An aspartate on one of the target's helices sat where two binder loops met, with a glutamate one turn away and hydrophobic side chains nearby. The target was a plasmid stabilization system protein from Cyanophyceae, possibly a single domain of it, and the binder was a nanobody. All structures and binding effects described here were computed, and none was measured.

Target sequence: MAYRIEISSVAEAEADSAFLRLSQIISPSRASQWYAGLLQAIESLSQMPKGCPLARENEYFSQEIRQLLYGRGRNLYRILFTILE

Starting nanobody: QVQLVESGGGSVQAGGSLRLSCAASGNTFSISVMGWFRQAPGKEREGVAALSTRDGRTYYADSVKGRFTVSLDNAKNTVYLQMNSLKPEDTALYYCAADASGYGFVGRLFLKADYWGQGTQVTVSA

Predicted complex (target, then binder):
């Protein structure tokens, strides 16, 4: 059974900010590839989100917070999410 | 199933102002981002301004920041582009565009849009 993906307004704004920064500093082409990969990573959470490890921020929230890593090196991003049944 | 209809284009002298409108009709409940593109003769189409219908976030191309303002009338499903301090280089065919993915990624609109209007001409004379 697949999960429906919902993205918060804060996450949308953060992704937009990262995209624009990458477009200006590196290139529009690389930023486009990055954005496409980000969306693909987020969509993958519809299948097995419980396979992602708990985030250390879990201590600050009333719900279970998990993380998915996207990218590498200096451009490693942490996608924080929760699962609602 | 969504139609976008632009209006408000025309001719104006440099330093003048115009306001473009884009009315969305049809199955509009899935529209999450709306915005404006332009294409000058012999150039590639470029993003100008965009707005999230989810939380009102906006983005502007550097060439128009401080001069153009995008806004939304939710009741009419209409997005506006107020263009002030117009320059001859703003001359272009202006297109309304919309993203219906359900995600409010304003920057993504500039890479891909699901719906397009037919365009409205803006001409700025020196």
């Amino acid at each position: 059974m697949a999960y429906r993906i919902e993205i918060s307004s804060v996450a949308e704004a953060e992704a937009d900010s990262a995209f624009l920064r990458l477009s200006q500093i590196i290139s529009p082409s690389r930023a486009s590839q990055w954005y496409a990969g980000l969306l693909q990573a987020i969509e993958s959470l519809s299948q097995m989100p419980k396979g992602c490890p708990l985030a250390r921020e879990n201590e600050y929230f009333s719900q279970e917070i998990r993380q998915l890593l996207y990218g590498r090196g200096r451009n490693l991003y942490r996608i924080l999410f929760t699962i609602l049944e | 199933q969504v139609q976008l209809v632009e209006s408000g284009g025309g001719s104006v002298q440099a330093g003048g102002s115009l306001r473009l409108s884009c009315a969305a009709s049809g199955n509009t409940f899935s529209i999450s981002v709306m915005g404006w593109f332009r294409q000058a003769p012999g150039k590639e189409r470029e993003g100008v301004a965009a707005l999230s219908t989810r939380d009102g976030r906006t983005y502007y191309a550097d060439s128009v920041k401080g001069r153009f303002t995008v806004s939304l009338d939710n009741a009419k499903n209409t997005v506006y582009l107020q263009m002030n301090s117009l320059k001859p280089e703003d001359t272009a065919l202006y297109y309304c565009a919309a993203d219906a993915s359900g995600y409010g990624f304003v920057g993504r609109l500039f890479l891909k849009a699901d719906y397009w209007g037919q365009g409205t001409q803006v001409t700025v004379s020196a």

Numbering runs sequentially along each chain, not by an antibody scheme. The aspartate was target Asp16, and its acidic neighbour was Glu12. In the binder's CDR2, Arg57 formed salt bridges with both, and Arg54 with Glu12. CDR3 hydrogen-bonded to the same pair through its backbone, while its side chains reached a largely nonpolar surface that included target Ile7, Phe19, Tyr35 and Leu39. Each mutant was built on and compared with the template, meaning the best design up to that point.

The replacement p.Arg57Phe greatly weakened predicted binding to the target. Binder Arg57 had lain against target Glu12 and Ala13 while pairing its charge with Glu12 and Asp16. The mutant could not be placed reliably on the target, plausibly because a phenyl ring offers carboxylates neither a counter-charge nor a hydrogen bond.

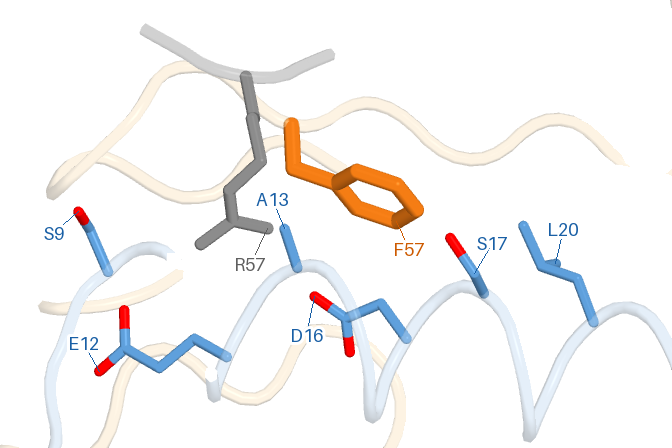
Close-up of p.Arg57Phe, with the old side chain gray, the new one orange, and target residues including Glu12, Ala13 and Asp16 blue. Throughout, dashed lines are the polar contacts of just the one model drawn; some don't hold up in repeat predictions, and the text doesn't count them.

Introduced into the template, p.Tyr59His produced essentially no net change in modelled binding. The binder's tyrosine had rested on target Asp16 and Leu20, whereas the smaller histidine only grazed Leu20. That packing apparently contributed little, and the template kept Tyr59.

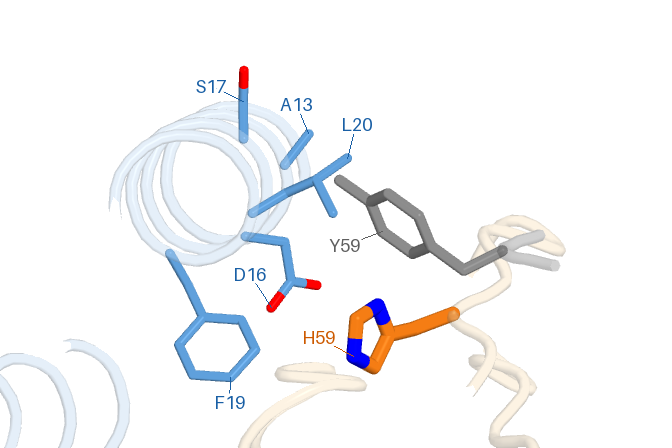
Close-up of p.Tyr59His with target Asp16, Phe19 and Leu20.

With p.Arg57Asp/p.Val106Arg/p.Leu111Asp engineered in, the binder was predicted to be a far looser partner. No dependable complex emerged. Two changes looked chemically unfavourable: one brought negative charge toward target Glu12 and Asp16, and the other put a carboxylate where binder Leu111 had covered target Phe19, Ser32 and Tyr35. Neither could be separated from the change at binder Val106, whose backbone had bonded to Asp16.

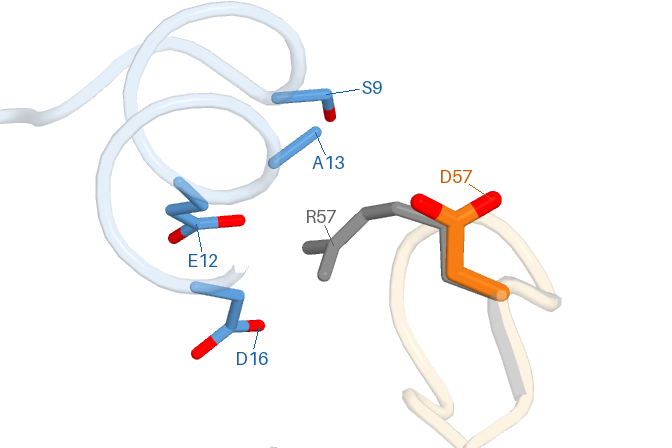
Close-up of p.Arg57Asp, laid onto the template's pose, with target Glu12, Ala13 and Asp16.

The replacement p.Arg108Gly sharply weakened computed binding. Binder Arg108 had packed against target Leu39, with no salt bridge to the target. Glycine removed that bulk and would also make the loop more flexible, either of which might explain why the mutant's position became uncertain.

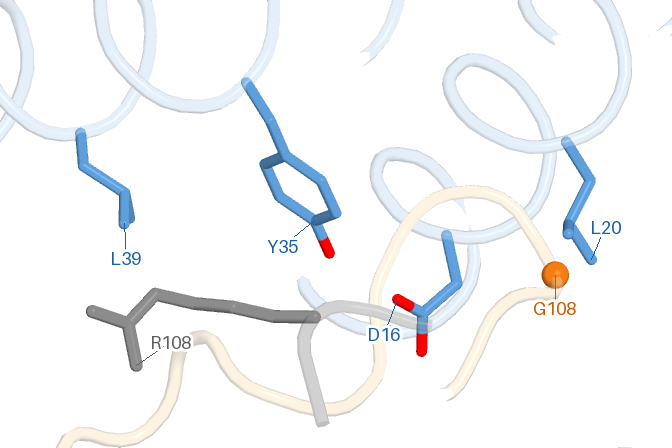
Close-up of p.Arg108Gly, laid onto the template's pose, with target Tyr35 and Leu39.

In the template, p.Arg54Asp/p.Arg57Lys/p.Phe105Trp produced a large predicted loss in binding. Binder Arg54 had bonded to the backbone of target Ile7 and paired with Glu12, while binder Phe105 had nestled among target Ile7, Glu12, Ala15, Tyr35 and Leu39. The mutant had no well-defined binding mode. Lysine preserved the charge at 57, but charge reversal at 54, an oversized ring at 105 and lysine's different geometry were all possible causes.

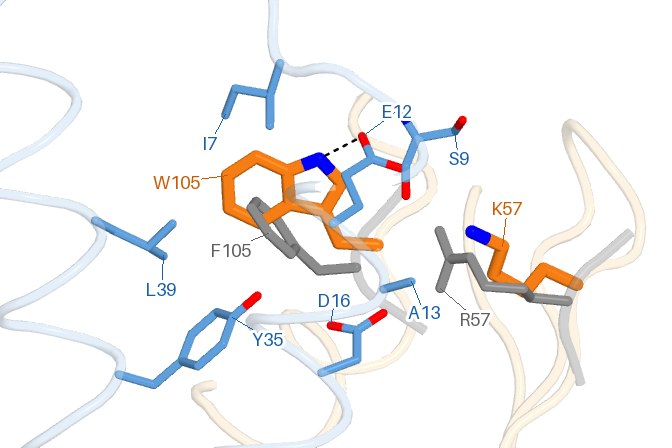
Close-up of p.Arg57Lys/p.Phe105Trp with target Ile7, Glu12, Asp16, Tyr35 and Leu39.

Once it carried p.Arg57Leu/p.Tyr59His/p.Arg108Lys, the binder was expected to hold the target much more loosely. Its placement was too uncertain for new contacts to be read. Histidine at 59 had been tolerated alone, so suspicion fell on leucine's inability to pair with target Glu12 and Asp16, or on the altered side chain facing target Leu39.

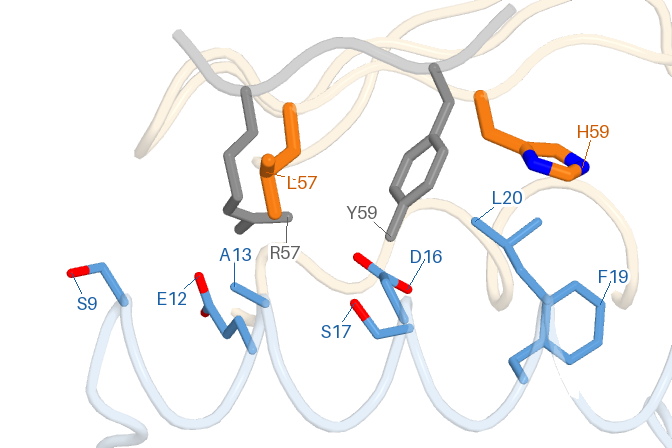
Close-up of p.Arg57Leu/p.Tyr59His with target Glu12, Asp16 and Leu20.

The replacement p.Gly104Lys markedly weakened predicted binding. Binder Gly104 had hydrogen-bonded through its backbone to target Glu12. Although lysine might seem a natural partner for glutamate, the mutant yielded no credible complex. The loop may have needed glycine's small size, or its unusual backbone angles, to approach so closely.

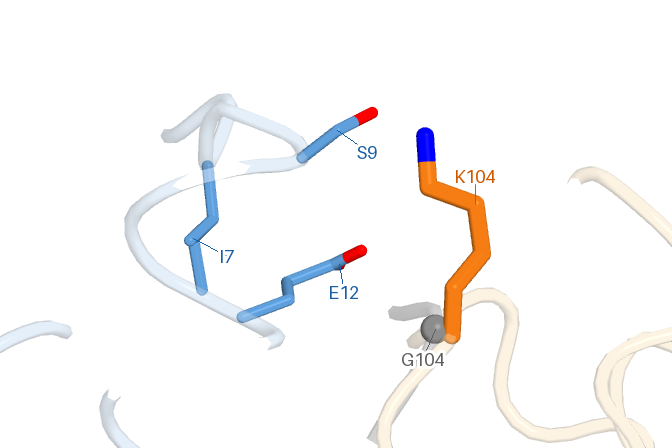
Close-up of p.Gly104Lys with target Ile7, Ser9 and Glu12.

Introducing p.Arg57Gln/p.Tyr59Leu/p.Phe105Gln produced a steep loss in modelled binding. Glutamine at binder position 57 could donate hydrogen bonds but could not form salt bridges, and at 105 it put a polar amide where a ring had lain among target Ile7, Ala15, Tyr35 and Leu39. With binder Tyr59 changed too, and no settled pose, the loss could not be apportioned.

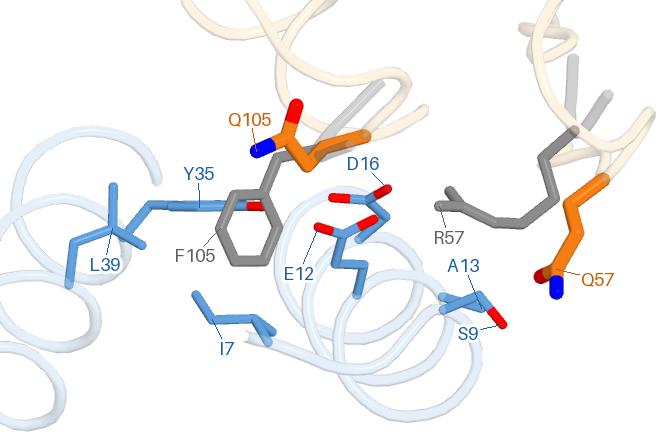
Close-up of p.Arg57Gln/p.Phe105Gln with target Ile7, Glu12, Asp16, Tyr35 and Leu39.

With p.Arg57Ile, the nanobody became a much looser partner in the prediction. Like phenylalanine, isoleucine left it without a reliable position on the target. An aromatic and an aliphatic substitute had now each fared badly alone, suggesting that hydrophobic bulk could not stand in for arginine's pairing with target Glu12 and Asp16.

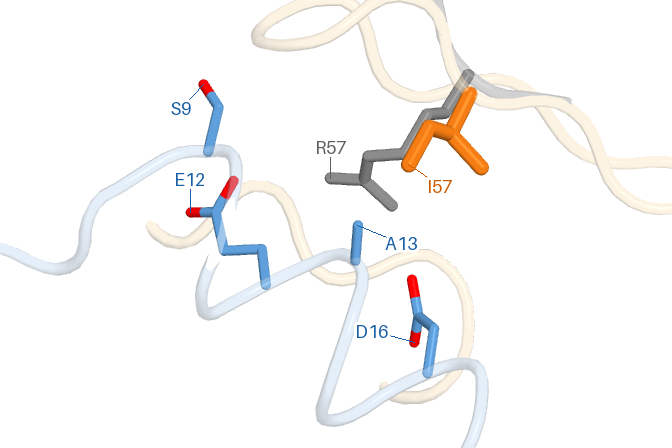
Close-up of p.Arg57Ile, laid onto the template's pose, with target Glu12, Ala13 and Asp16.

The combination p.Tyr103Leu/p.Val106Leu/p.Gly107Pro severely weakened computed binding. Binder Tyr103 had touched target Ile7 and hydrogen-bonded to Glu43, while the backbones of binder Val106 and Gly107 had bonded to target Asp16. Leucine lacks tyrosine's hydroxyl, and proline has no amide hydrogen to donate. Both were plausible liabilities, but no trustworthy structure was available to distinguish them.

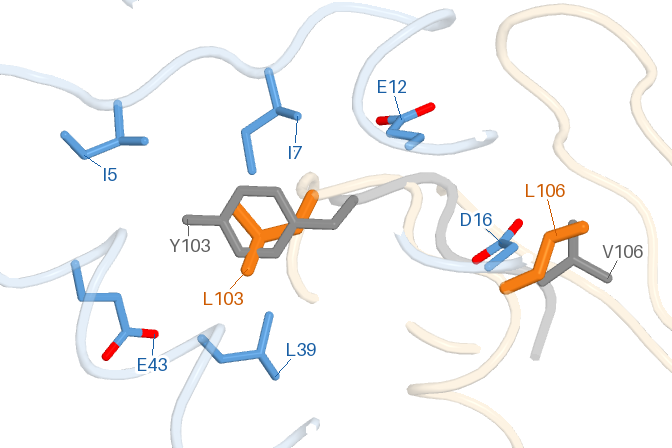
Close-up of p.Tyr103Leu/p.Val106Leu with target Ile7, Asp16 and Glu43.

Introduced into the template, p.Gly107Leu produced a large gain in predicted binding. The binder's glycine had offered only a backbone hydrogen bond to target Asp16. Leucine kept that bond and added packing against target Asp16, Phe19 and Leu20, probably burying hydrophobic surface that glycine had left uncovered. Unlike Gly104 with its lysine, this glycine gave way readily to a larger residue, and the mutant became the template.

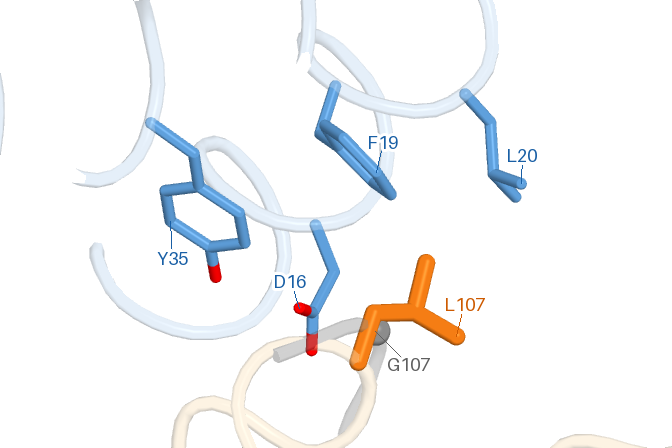
Close-up of p.Gly107Leu with target Asp16, Phe19 and Leu20.

When p.Arg57Asp/p.Tyr59Gly/p.Leu107Phe was engineered into this template, the target was predicted to find it a far looser partner. Binder Asp57 lost the salt bridges and merely brushed target Ala13, Gly59 made no lasting contact, and binder Arg54 stopped packing on target Glu12. Phe107 retained leucine's backbone bond and packing partners. The contacts therefore pointed toward CDR2 as the source of the loss, although phenylalanine was not tested alone.

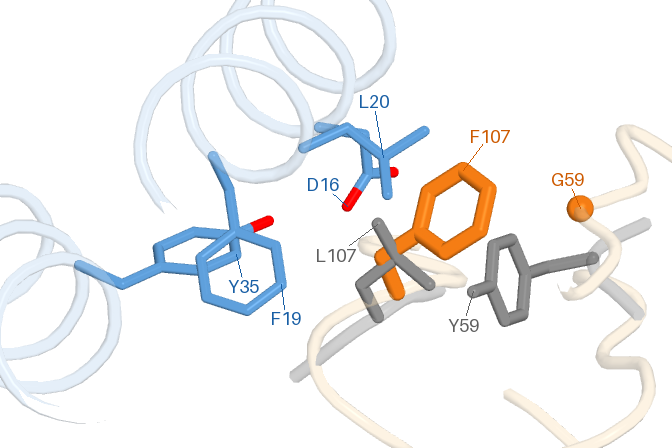
Close-up of p.Tyr59Gly/p.Leu107Phe with target Asp16, Phe19 and Leu20.

The combination p.Asp55Ser/p.Arg108Trp/p.Leu111Ile strengthened modelled binding. Binder Asp55 had packed on target Ser9 while holding a negative charge near Glu12, and serine removed that charge but scarcely reached Ser9. Binder Trp108 extended arginine's contact with target Leu39 to Tyr35 and Ala36, and binder Ile111 kept the contacts with target Phe19, Ser32 and Tyr35.

Elsewhere, binder Tyr103 packed on target Glu43 and recovered a hydrogen bond to it that the template had lacked, while target Glu12 lost its packing with Arg54 and its salt bridge with Arg57. Reduced repulsion and broader hydrophobic contact may have outweighed those losses, but no single replacement could be credited. All three were carried into the new template.

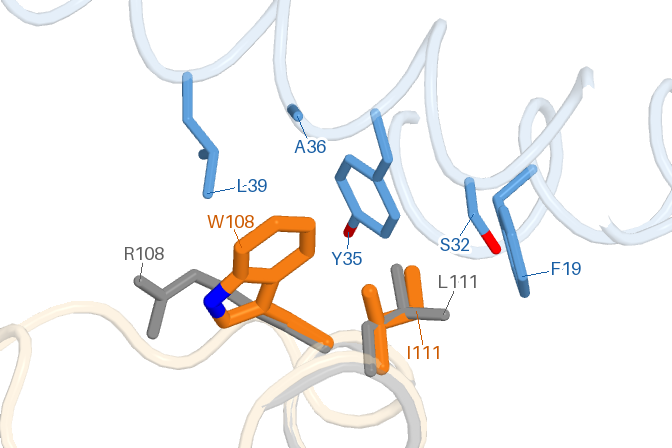
Close-up of p.Arg108Trp/p.Leu111Ile with target Phe19, Ser32, Tyr35, Ala36 and Leu39.

In that template, p.Tyr103Phe produced a loss in computed binding. The binder's ring still lay against target Ile5, Ile7 and Glu43, but the hydrogen bond to Glu43 disappeared. Because the two side chains differ only by a hydroxyl, this comparison gave good reason to infer that the bond was useful. Tyr103 stayed.

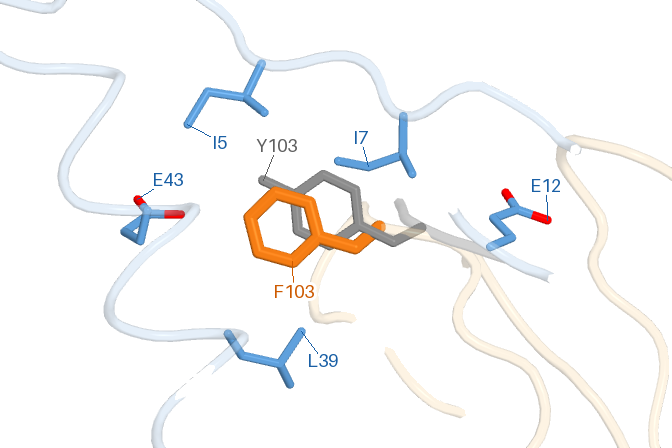
Close-up of p.Tyr103Phe with target Ile5, Ile7 and Glu43.

With p.Arg57Trp/p.Val106Asn/p.Leu107Asn built in, the binder was expected to be a much looser partner. It no longer adopted a convincing pose. Tryptophan could not reproduce binder Arg57's remaining salt bridge to target Asp16, and asparagine at 107 was a poor chemical match for target Phe19 and Leu20. The part played by binder Asn106 was unknown.

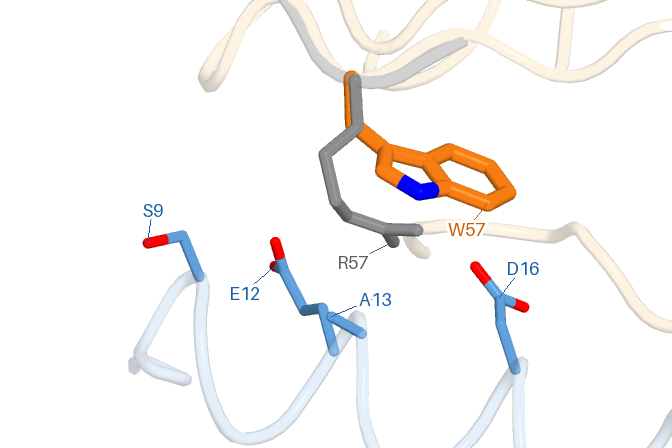
Close-up of p.Arg57Trp, laid onto the template's pose, with target Glu12, Ala13 and Asp16.

The combination p.Arg57Leu/p.Tyr59Leu/p.Gly104Pro greatly weakened predicted binding, leaving the arrangement of the complex unresolved. It removed the binder's charge facing target Asp16 and changed the residue resting on target Leu20. Proline at 104 would also constrain the loop and remove the amide hydrogen available to target Glu12. Positions 57 and 104 had each been sensitive alone, so either might have sufficed.

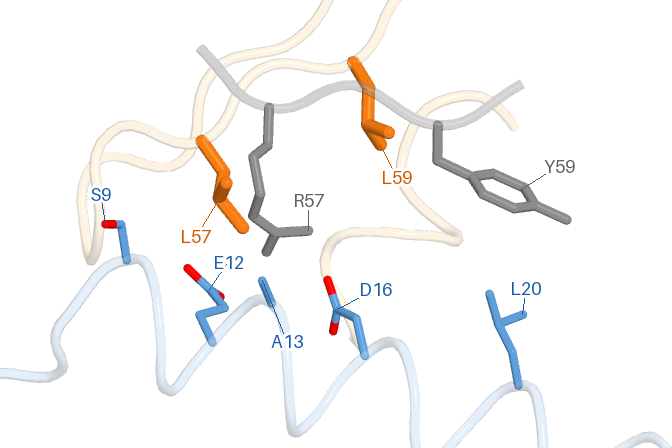
Close-up of p.Arg57Leu/p.Tyr59Leu with target Glu12, Asp16 and Leu20.

Introduced into the template, p.Ile111Ser produced a large loss in modelled binding. The binder's isoleucine had covered target Phe19, Ser32 and Tyr35, whereas serine made only glancing contact with Phe19 and Ser32 and none with Tyr35. This aromatic patch seemed to need a sizeable nonpolar partner, as both leucine and isoleucine had been.

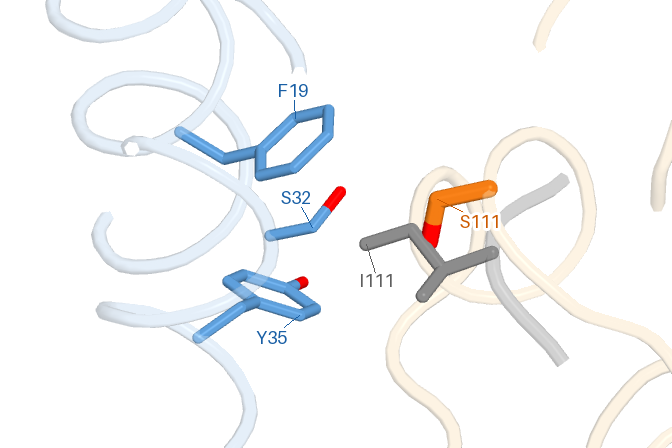
Close-up of p.Ile111Ser with target Phe19, Ser32 and Tyr35.

Carrying p.Phe105Tyr/p.Val106Tyr/p.Trp108Tyr, the binder was predicted to be a far looser partner, with no reliable placement on the target. Tyrosine added a hydroxyl to binder position 105 in mostly nonpolar surroundings, enlarged position 106 beside target Asp16, and shrank the ring system that had spanned target Tyr35, Ala36 and Leu39. Crowding was conceivable, but the contacts did not identify a cause.

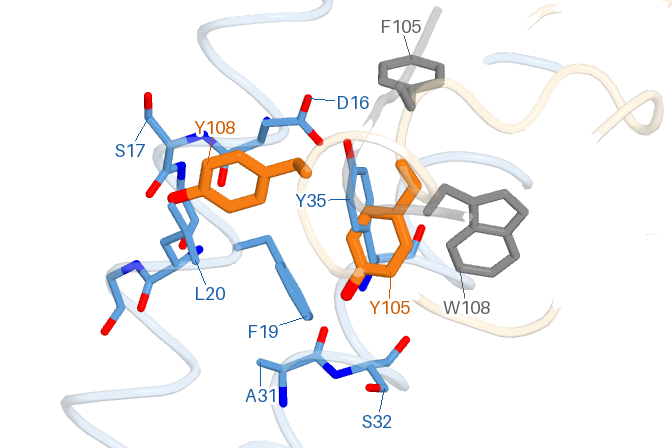
Close-up of p.Phe105Tyr/p.Trp108Tyr, laid onto the template's pose, with target Asp16, Phe19, Ser32 and Tyr35.

The best design overall carried p.Asp55Ser/p.Gly107Leu/p.Arg108Trp/p.Leu111Ile. Its predicted binding was far better than that of the starting nanobody, although its interface was modelled with only moderate confidence.

Best design: QVQLVESGGGSVQAGGSLRLSCAASGNTFSISVMGWFRQAPGKEREGVAALSTRSGRTYYADSVKGRFTVSLDNAKNTVYLQMNSLKPEDTALYYCAADASGYGFVLWLFIKADYWGQGTQVTVSA

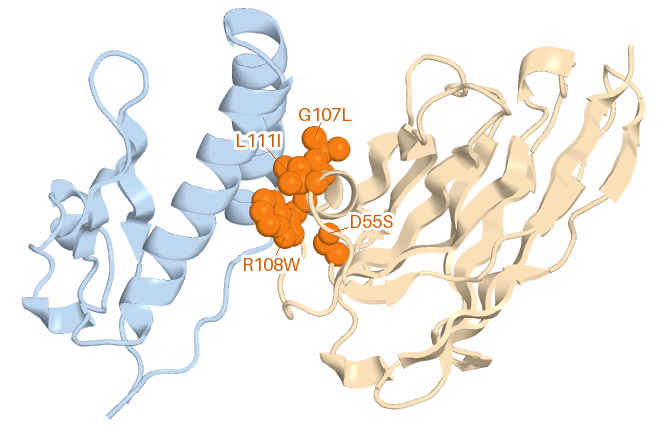
The whole final complex, with the target pale blue, the binder pale orange and the side chains that differ from the start shown as orange spheres.

Against the target's acidic residues, the predictions favored arginine at binder position 57 to pair with Asp16, glycine at 104 to bring the backbone to Glu12, backbone hydrogen bonds from 106 and 107 to Asp16, and tyrosine at 103 to bond with Glu43. Against its nonpolar surface, they favored leucine at 107 on Phe19 and Leu20, and leucine or isoleucine at 111 on Phe19 and Tyr35. Phenylalanine at 105 suited the hollow between Ile7 and Leu39, though it was only ever replaced alongside other residues. Tryptophan at 108 over Tyr35, Ala36 and Leu39, and a neutral residue at 55 near Glu12, were supported as parts of a combination. Position 59 tolerated histidine as well as tyrosine.

The predictions argued against hydrophobic residues at 57, lysine at 104, loss of the hydroxyl at 103, glycine at 108 and a small polar residue at 111. Less directly, they discouraged acidic side chains facing Glu12 and Asp16, and proline where the backbone bonded to them. What they favored was a binder that kept its hydrogen bonds and salt bridge to the target's carboxylates while covering the neighbouring hydrophobic surface with well-fitted nonpolar side chains.